# Editing a minibinder against UPF0213 protein NMA2126

The target was UPF0213 protein NMA2126 from Neisseria meningitidis serogroup A / serotype 4A.

Target sequence: MNASNWSLYLILCENSAFYCGISPNPQQRLAAHTAGKGAKYTRVFKPVAMRIVAGGMDKGTALRQEIAVKKLTAAQKRKLWEQAEKMPSET

Starting binder: SRKALNKFRKLLKAAEKMMKKYPGSSEEISKLMLKILRAAMDEISGYLAIHDKDPARDPNHHHDPDLDEILRINKQLFEFWKKVEAHLKKLQQ

Co-folded model of the target and the binder:
């Protein structure tokens, strides 16, 4: 499937760190992380909020972007977070 | 991964010494302690972001005890951070 519906997201965790992931359904993925069914990191440091950094990508592009964002410093991830639009659940 | 674990164990030991030396610290010292703990946590989180794979996208994901220990170190640093933050908030209010 070559759908261009993948999003790259950042999750702000309770330790003020950012978890980066990709999904065609970020809200469903956030629910999984919050329920403890996601990554070990988000089981230990609970999600506080999520923002979409980029959308409308095919999976290959999303994977490459995820690798790049995971290599960023905490300060660089915070800049991406601050530039991203707030999700409705934040308001 | 073992080289990173040894580095992060040294960070934890340094943080443990700091917590023992400065219990009930002043506002200025507490702010510095928060910065030190944050820097250590950020370095470890950066390592984990690269090396700890999401099991939902890796069905062959196997448990890595070194990464589990690195995560545990980061959690302990966060517990220290929370203690210092709580103390700082009392001093400010």

All structures and outcomes here were computed, and none was tested at the bench.

## Round 1: S45N

Binder S45, in helix 2, leaned against target Y41 and hydrogen-bonded to it. With asparagine there, the design performed about as well in silico as the start, which was retained. N45 preserved both interactions, suggesting that either small polar side chain suited this tyrosine.

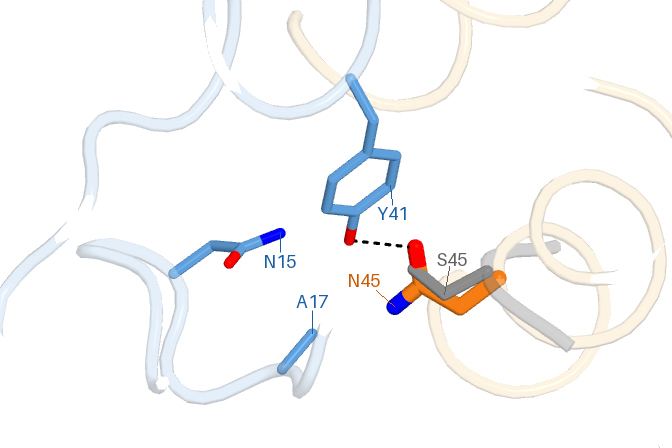
S45N beside target N15, A17 and Y41, with the old side chain gray, the new one orange and target residues blue. Dashes in these pictures mark polar contacts in a single prediction; only those that persist from model to model count as bonds in the text.

## Round 2: A56Y, N74I and F78M

Loop residue A56 grazed target R29. In helix 3, N74 and F78 met target F45, with F78 also reaching E14 and N15. The variant was predicted to bind far worse and was dropped. It could not be placed reliably on the target, so no contacts could explain the decline.

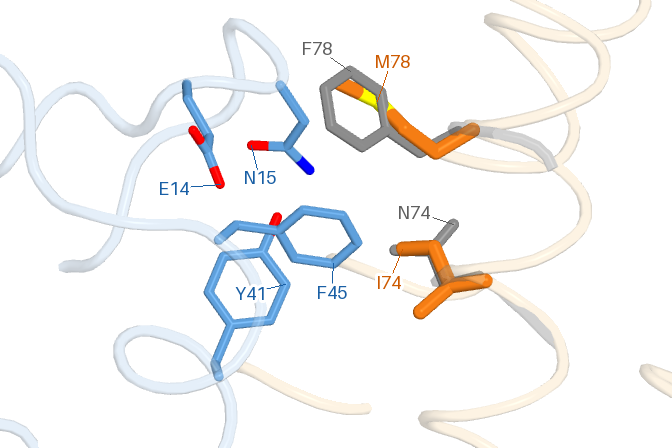
F78M and N74I with target E14, N15, Y41 and F45.

## Round 3: D54Y, A56Q, N74W and K75F

Binder D54 formed a salt bridge with target R29, which A56 grazed. N74 and K75 touched target F45, and K75 also met V44. This combination underperformed in silico and was discarded.

The binder adopted a different pose, with W74 against target Q65, A68, V69 and L72, and F75 against L72, Q76, K79 and L80. The added aromatic rings may have favored this other surface without making up for the original interface.

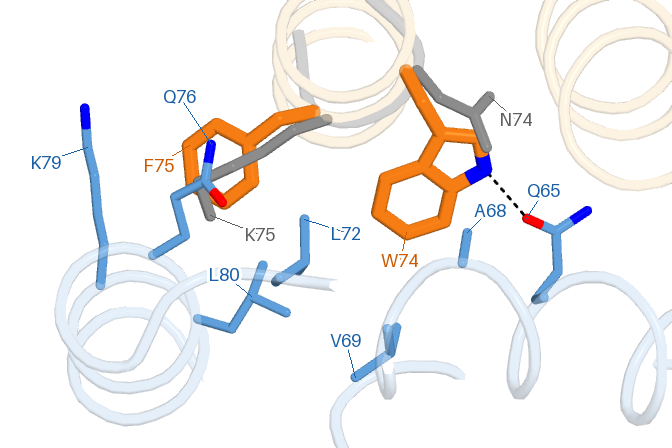
N74W and K75F, with the old binder laid onto the new pose, near target Q65, V69, L72 and L80.

## Round 4: A49E, H63E and K75R

Binder A49 rested against target K70, H63 hydrogen-bonded to target K40, and K75 lay across target V44 and F45. Predicted binding was far worse, so the start remained the best design so far.

E49 gained a salt bridge with target K77 and a hydrogen bond to the C20 backbone, but E63 hardly reached K40 and R75 lost F45. The new polar contacts may not have repaid those losses and the cost of stripping water from a carboxylate.

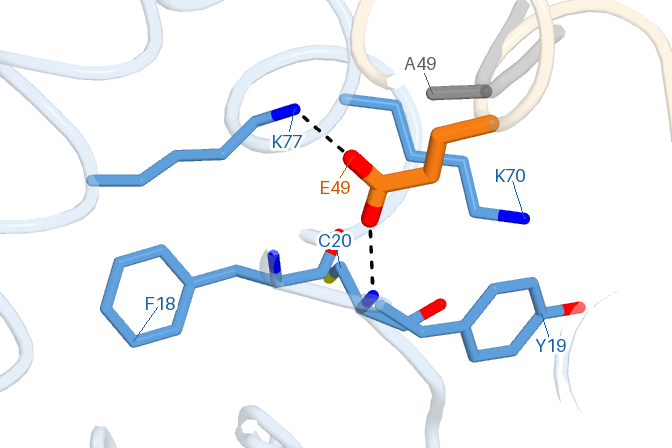
A49E among target Y19, C20, K70 and K77.

## Round 5: S45D, R57E, L71F and W81R

Binder S45 engaged target Y41, while R57 touched target I22 and paired with E66. L71 nestled against target K40, Y41 and V44, and W81 had no lasting partner. The variant slightly underperformed in silico and was set aside.

D45 and F71 kept their predecessors' contacts, E57 sat near the like-charged target E66, and R81 hydrogen-bonded to the target N15 backbone while binder R38 let go of it. The small net change could have concealed opposing effects.

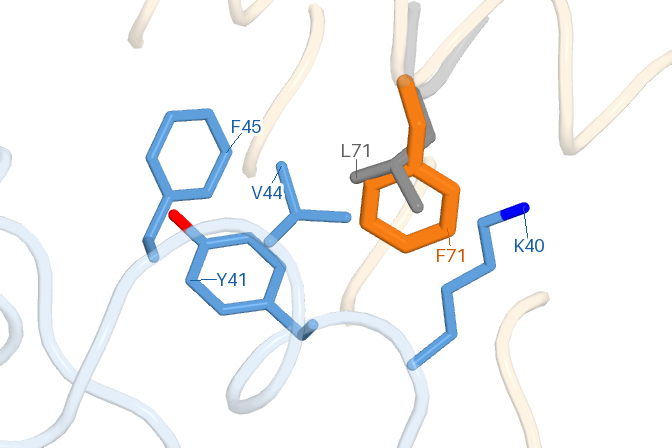
L71F against target K40, Y41, V44 and F45.

## Round 6: R38Q

In helix 2, R38 donated a hydrogen bond to the backbone of target N15. The glutamine variant was predicted to bind worse and was not kept. Q38 only brushed N15, and contacts with target K70 and K71 disappeared too. Arginine's longer reach probably helped secure this helix.

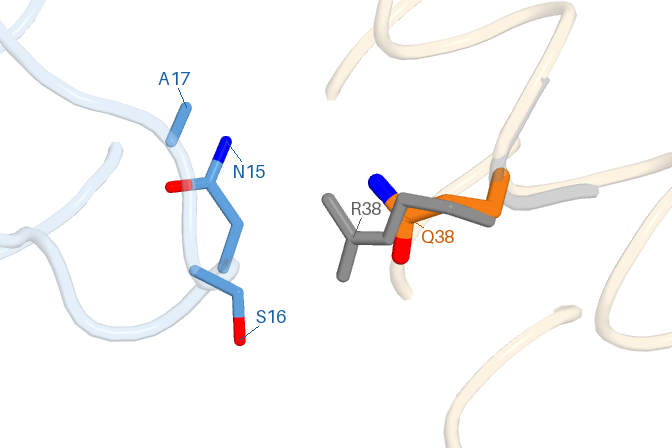
R38Q near target N15, S16 and A17.

## Round 7: R38N, S45I and I50D

Binder R38 and S45 hydrogen-bonded to target N15 and Y41, respectively, and I50 touched target K71. The design underperformed by a wide margin in silico and was abandoned. No dependable pose emerged. Shortening residue 38 plausibly contributed, as in round 6, and isoleucine lacks serine's hydrogen-bonding hydroxyl.

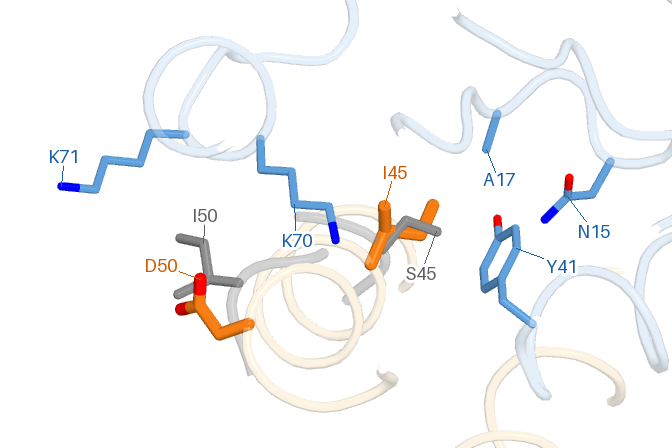
S45I and I50D with target Y41, K70 and K71.

## Round 8: L71F

Binder L71, in helix 3, contacted target K40, Y41 and V44. Phenylalanine alone left predicted binding about level and was not adopted. The ring met the same residues, so this patch apparently accepted a larger hydrophobic group without rewarding it.

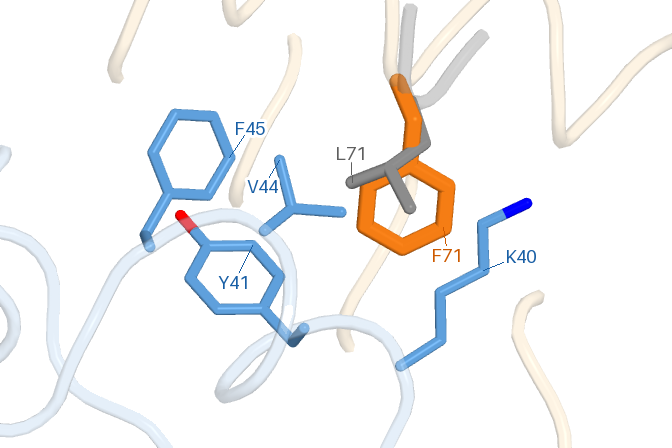
L71F beside target K40, Y41, V44 and F45.

## Round 9: I50E, R57K, D68E and N74A

Binder I50 and N74 touched target K71 and F45, while R57 and D68 formed salt bridges with target E66 and K40. The variant was predicted to bind far worse and was dropped.

Both bridges survived and A74 still met F45, but E50 made only glancing contacts and binder L71 lost target Y41. Poorer nonpolar packing may have mattered, although the contacts did not fully explain so large a decline.

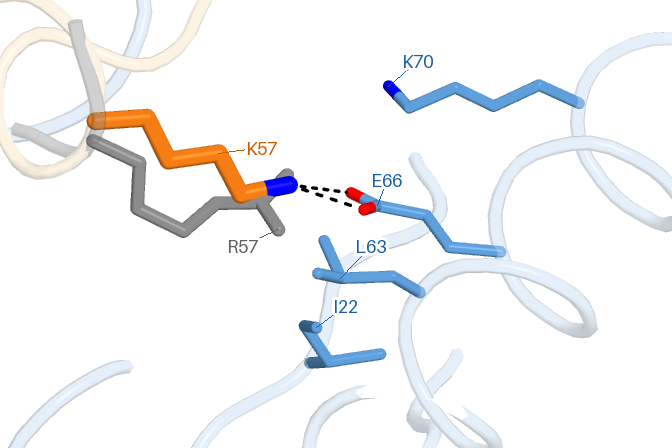
R57K near target I22, L63, E66 and K70.

## Round 10: R38A, R57E, H63Q and L71D

Binder R38, R57 and H63 made polar contacts with target N15, E66 and K40, respectively, and L71 covered the patch around target Y41. In silico, the replacements underperformed heavily, and the start stood. The binder's placement was uncertain. Removing the arginine donor at 38 and putting a charge at hydrophobic position 71 were plausible liabilities.

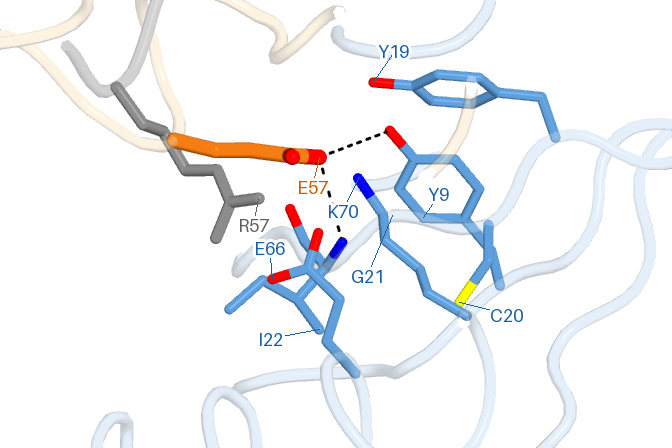
R57E with target Y19, I22, E66 and K70.

## Round 11: R57E

Loop residue R57 touched target I22 and bridged to E66, but also lay near the positive K70. Reversing its charge, with no other edit, slightly outperformed the start in silico and gave a new best design so far.

E57 lost the bridge and sat near the negative E66, so the contacts offered no clear explanation. Relief of repulsion from K70 was one possibility, although that close approach had also vanished in round 8 without benefit.

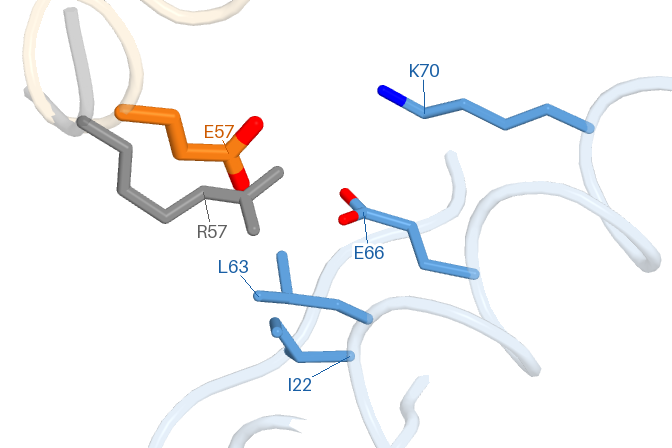
R57E beside target I22, L63, E66 and K70.

## Round 12: D42V, G46E, H63Q and K75Y

Binder D42 touched target A74, G46 and H63 skimmed target K70 and K40, and K75 met target V44 and F45. The variant was predicted to bind far worse than the R57E design and was discarded.

Y75 kept both partners, but V42 and Q63 contributed little contact. E46 pressed against target T73 and A74, and binder R38 switched from target N15 to S16. A side chain in place of glycine may have displaced helix 2.

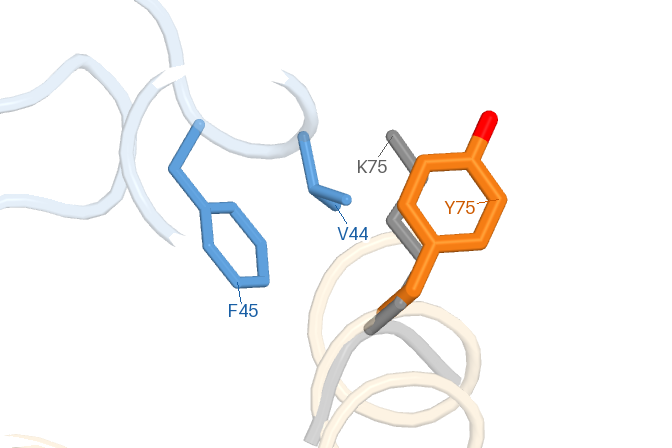
K75Y against target V44 and F45.

## Round 13: Y22Q, S45N and D52L

Binder Y22 had no lasting target contact, S45 engaged target Y41, and loop residue D52 grazed target K40. The combination slightly outperformed the best design so far in silico, and all three edits joined R57E.

N45 preserved the hydrogen bond, while L52 added nonpolar contact with Y41. Since S45N alone had been neutral, leucine against the ring was an attractive explanation, though its effect was not isolated.

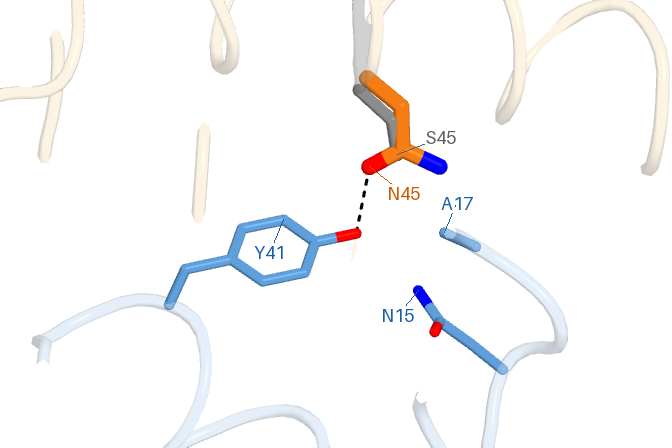
S45N with target N15, A17 and Y41.

## Round 14: L52V, D54I, E57F and H63S

In the binder's loop, L52 and D54 touched target Y41 and A39, E57 lay near target E66, and H63 brushed target K40. Predicted binding became far worse, and the edits were dropped.

V52 and I54 found no stable partners, and F57 merely skimmed the surface. Valine may have been too short to reach Y41, and the other hydrophobic groups apparently found nowhere to settle.

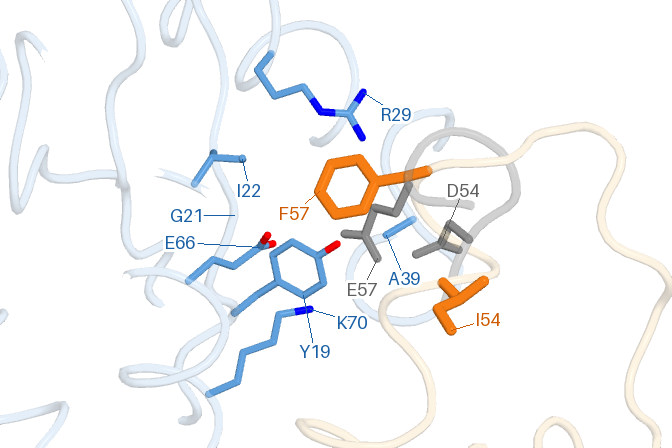
E57F and D54I near target Y19, I22, R29, A39 and E66.

## Round 15: L52D, L71F and F80L

Binder L52 touched target Y41, L71 spanned target K40, Y41, V44 and F45, and F80 had no persistent target contact. This variant underperformed in silico and was not retained. D52 lost Y41, while F71 and binder K75 lost F45. Because L71F had earlier been neutral, removing L52 seemed a likelier cause, though F80L could have contributed.

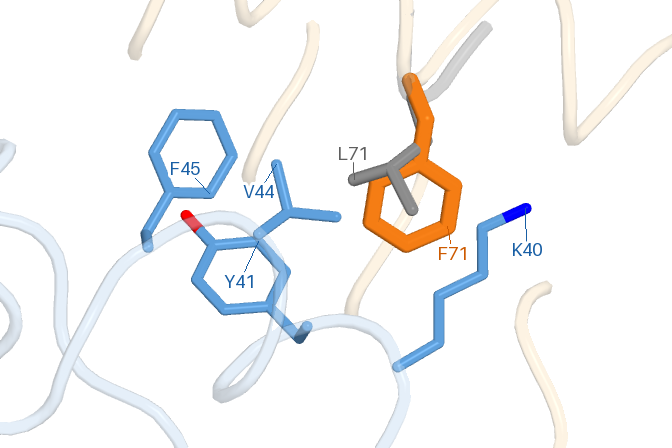
L71F with target K40, Y41, V44 and F45.

## Round 16: A15G

Binder A15, in helix 1, made no sustained contact with the target. Glycine was predicted to bind about equally well and was not carried forward. G15 also stayed out of the interface, which probably explained the tolerance, despite glycine's tendency to loosen helices.

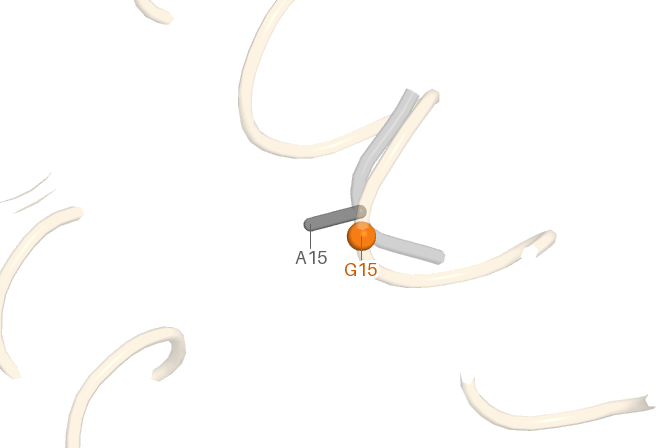
A15G, with no target residue close enough to be drawn.

## Round 17: K75V

Binder K75 lay across target V44 and F45. The valine variant roughly matched the best design so far in silico, and lysine stayed. V75 retained F45 but lost V44, suggesting that a hydrocarbon surface could serve here without a positive charge.

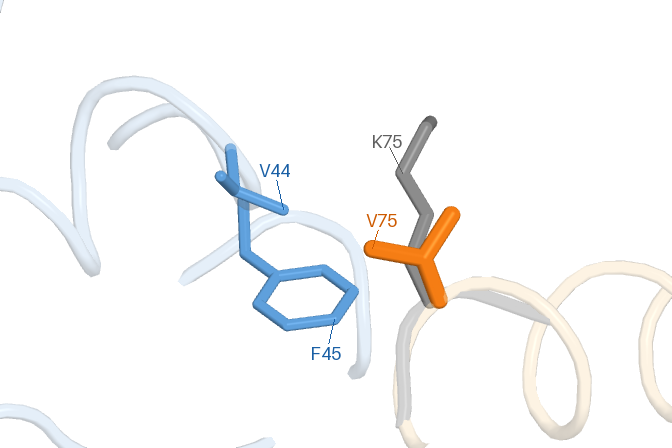
K75V beside target V44 and F45.

## Round 18: L32A, K53P, I70M and W81Y

Binder L32 in helix 2, K53 in the loop, and I70 and W81 in helix 3 all lacked steady target partners. The edited design outperformed the best design so far in silico, and all four edits were kept.

The new residues likewise made no lasting contact, but binder P55 now met target G38, and E57 touched target I22 and hydrogen-bonded to its backbone. Proline may have stiffened the loop, or the other edits may have adjusted the helices; none was tested alone.

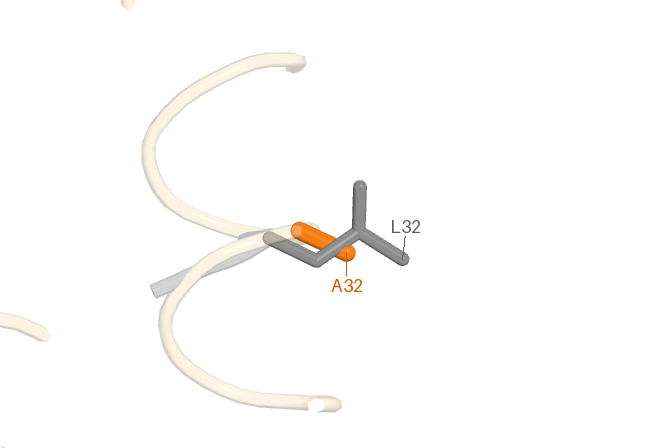
L32A, with no target residue near enough to be shown.

## The resulting design

The round 18 design was the overall best and was predicted to bind far better than the start, with a confidently modelled interface. It carried Y22Q, L32A, S45N, D52L, K53P, R57E, I70M and W81Y.

Final binder: SRKALNKFRKLLKAAEKMMKKQPGSSEEISKAMLKILRAAMDEINGYLAIHLPDPAEDPNHHHDPDLDEMLRINKQLFEFYKKVEAHLKKLQQ

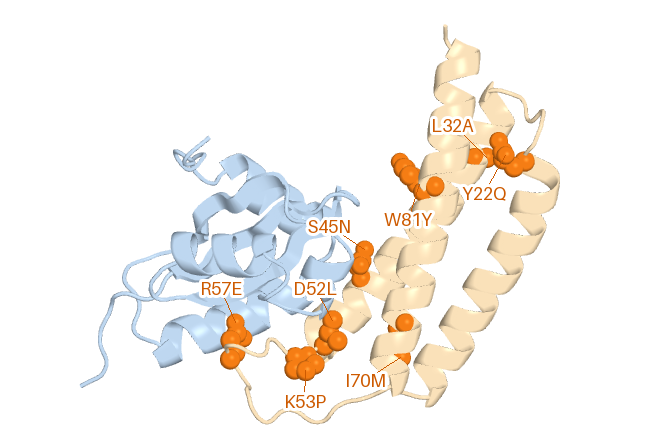
The final complex, with the target pale blue, the binder pale orange and side chains that differ from the start as orange spheres.

## What the target wanted from a binder

The predictions favored covering two target aromatics: Y41 with binder N45, L48, L52 and L71, and F45 with binder N74, K75 and F78. Position 45 suited a small hydrogen-bonding side chain, 52 suited leucine, 71 accepted leucine or phenylalanine, and 75 accepted lysine or valine.

Around this core, the favored design used the long donor R38 to reach the target N15 backbone, D54 to engage target Y19 and R29, and H63 and D68 to hold target K40. Glutamate was slightly preferred to arginine at 57.

The predictions argued against shortening R38. Less certainly, since these edits came in groups, they also disfavored acids at binder positions 46, 49, 50 and 71, hydrophobic replacements at 54 and 57, and larger nonpolar groups at 74.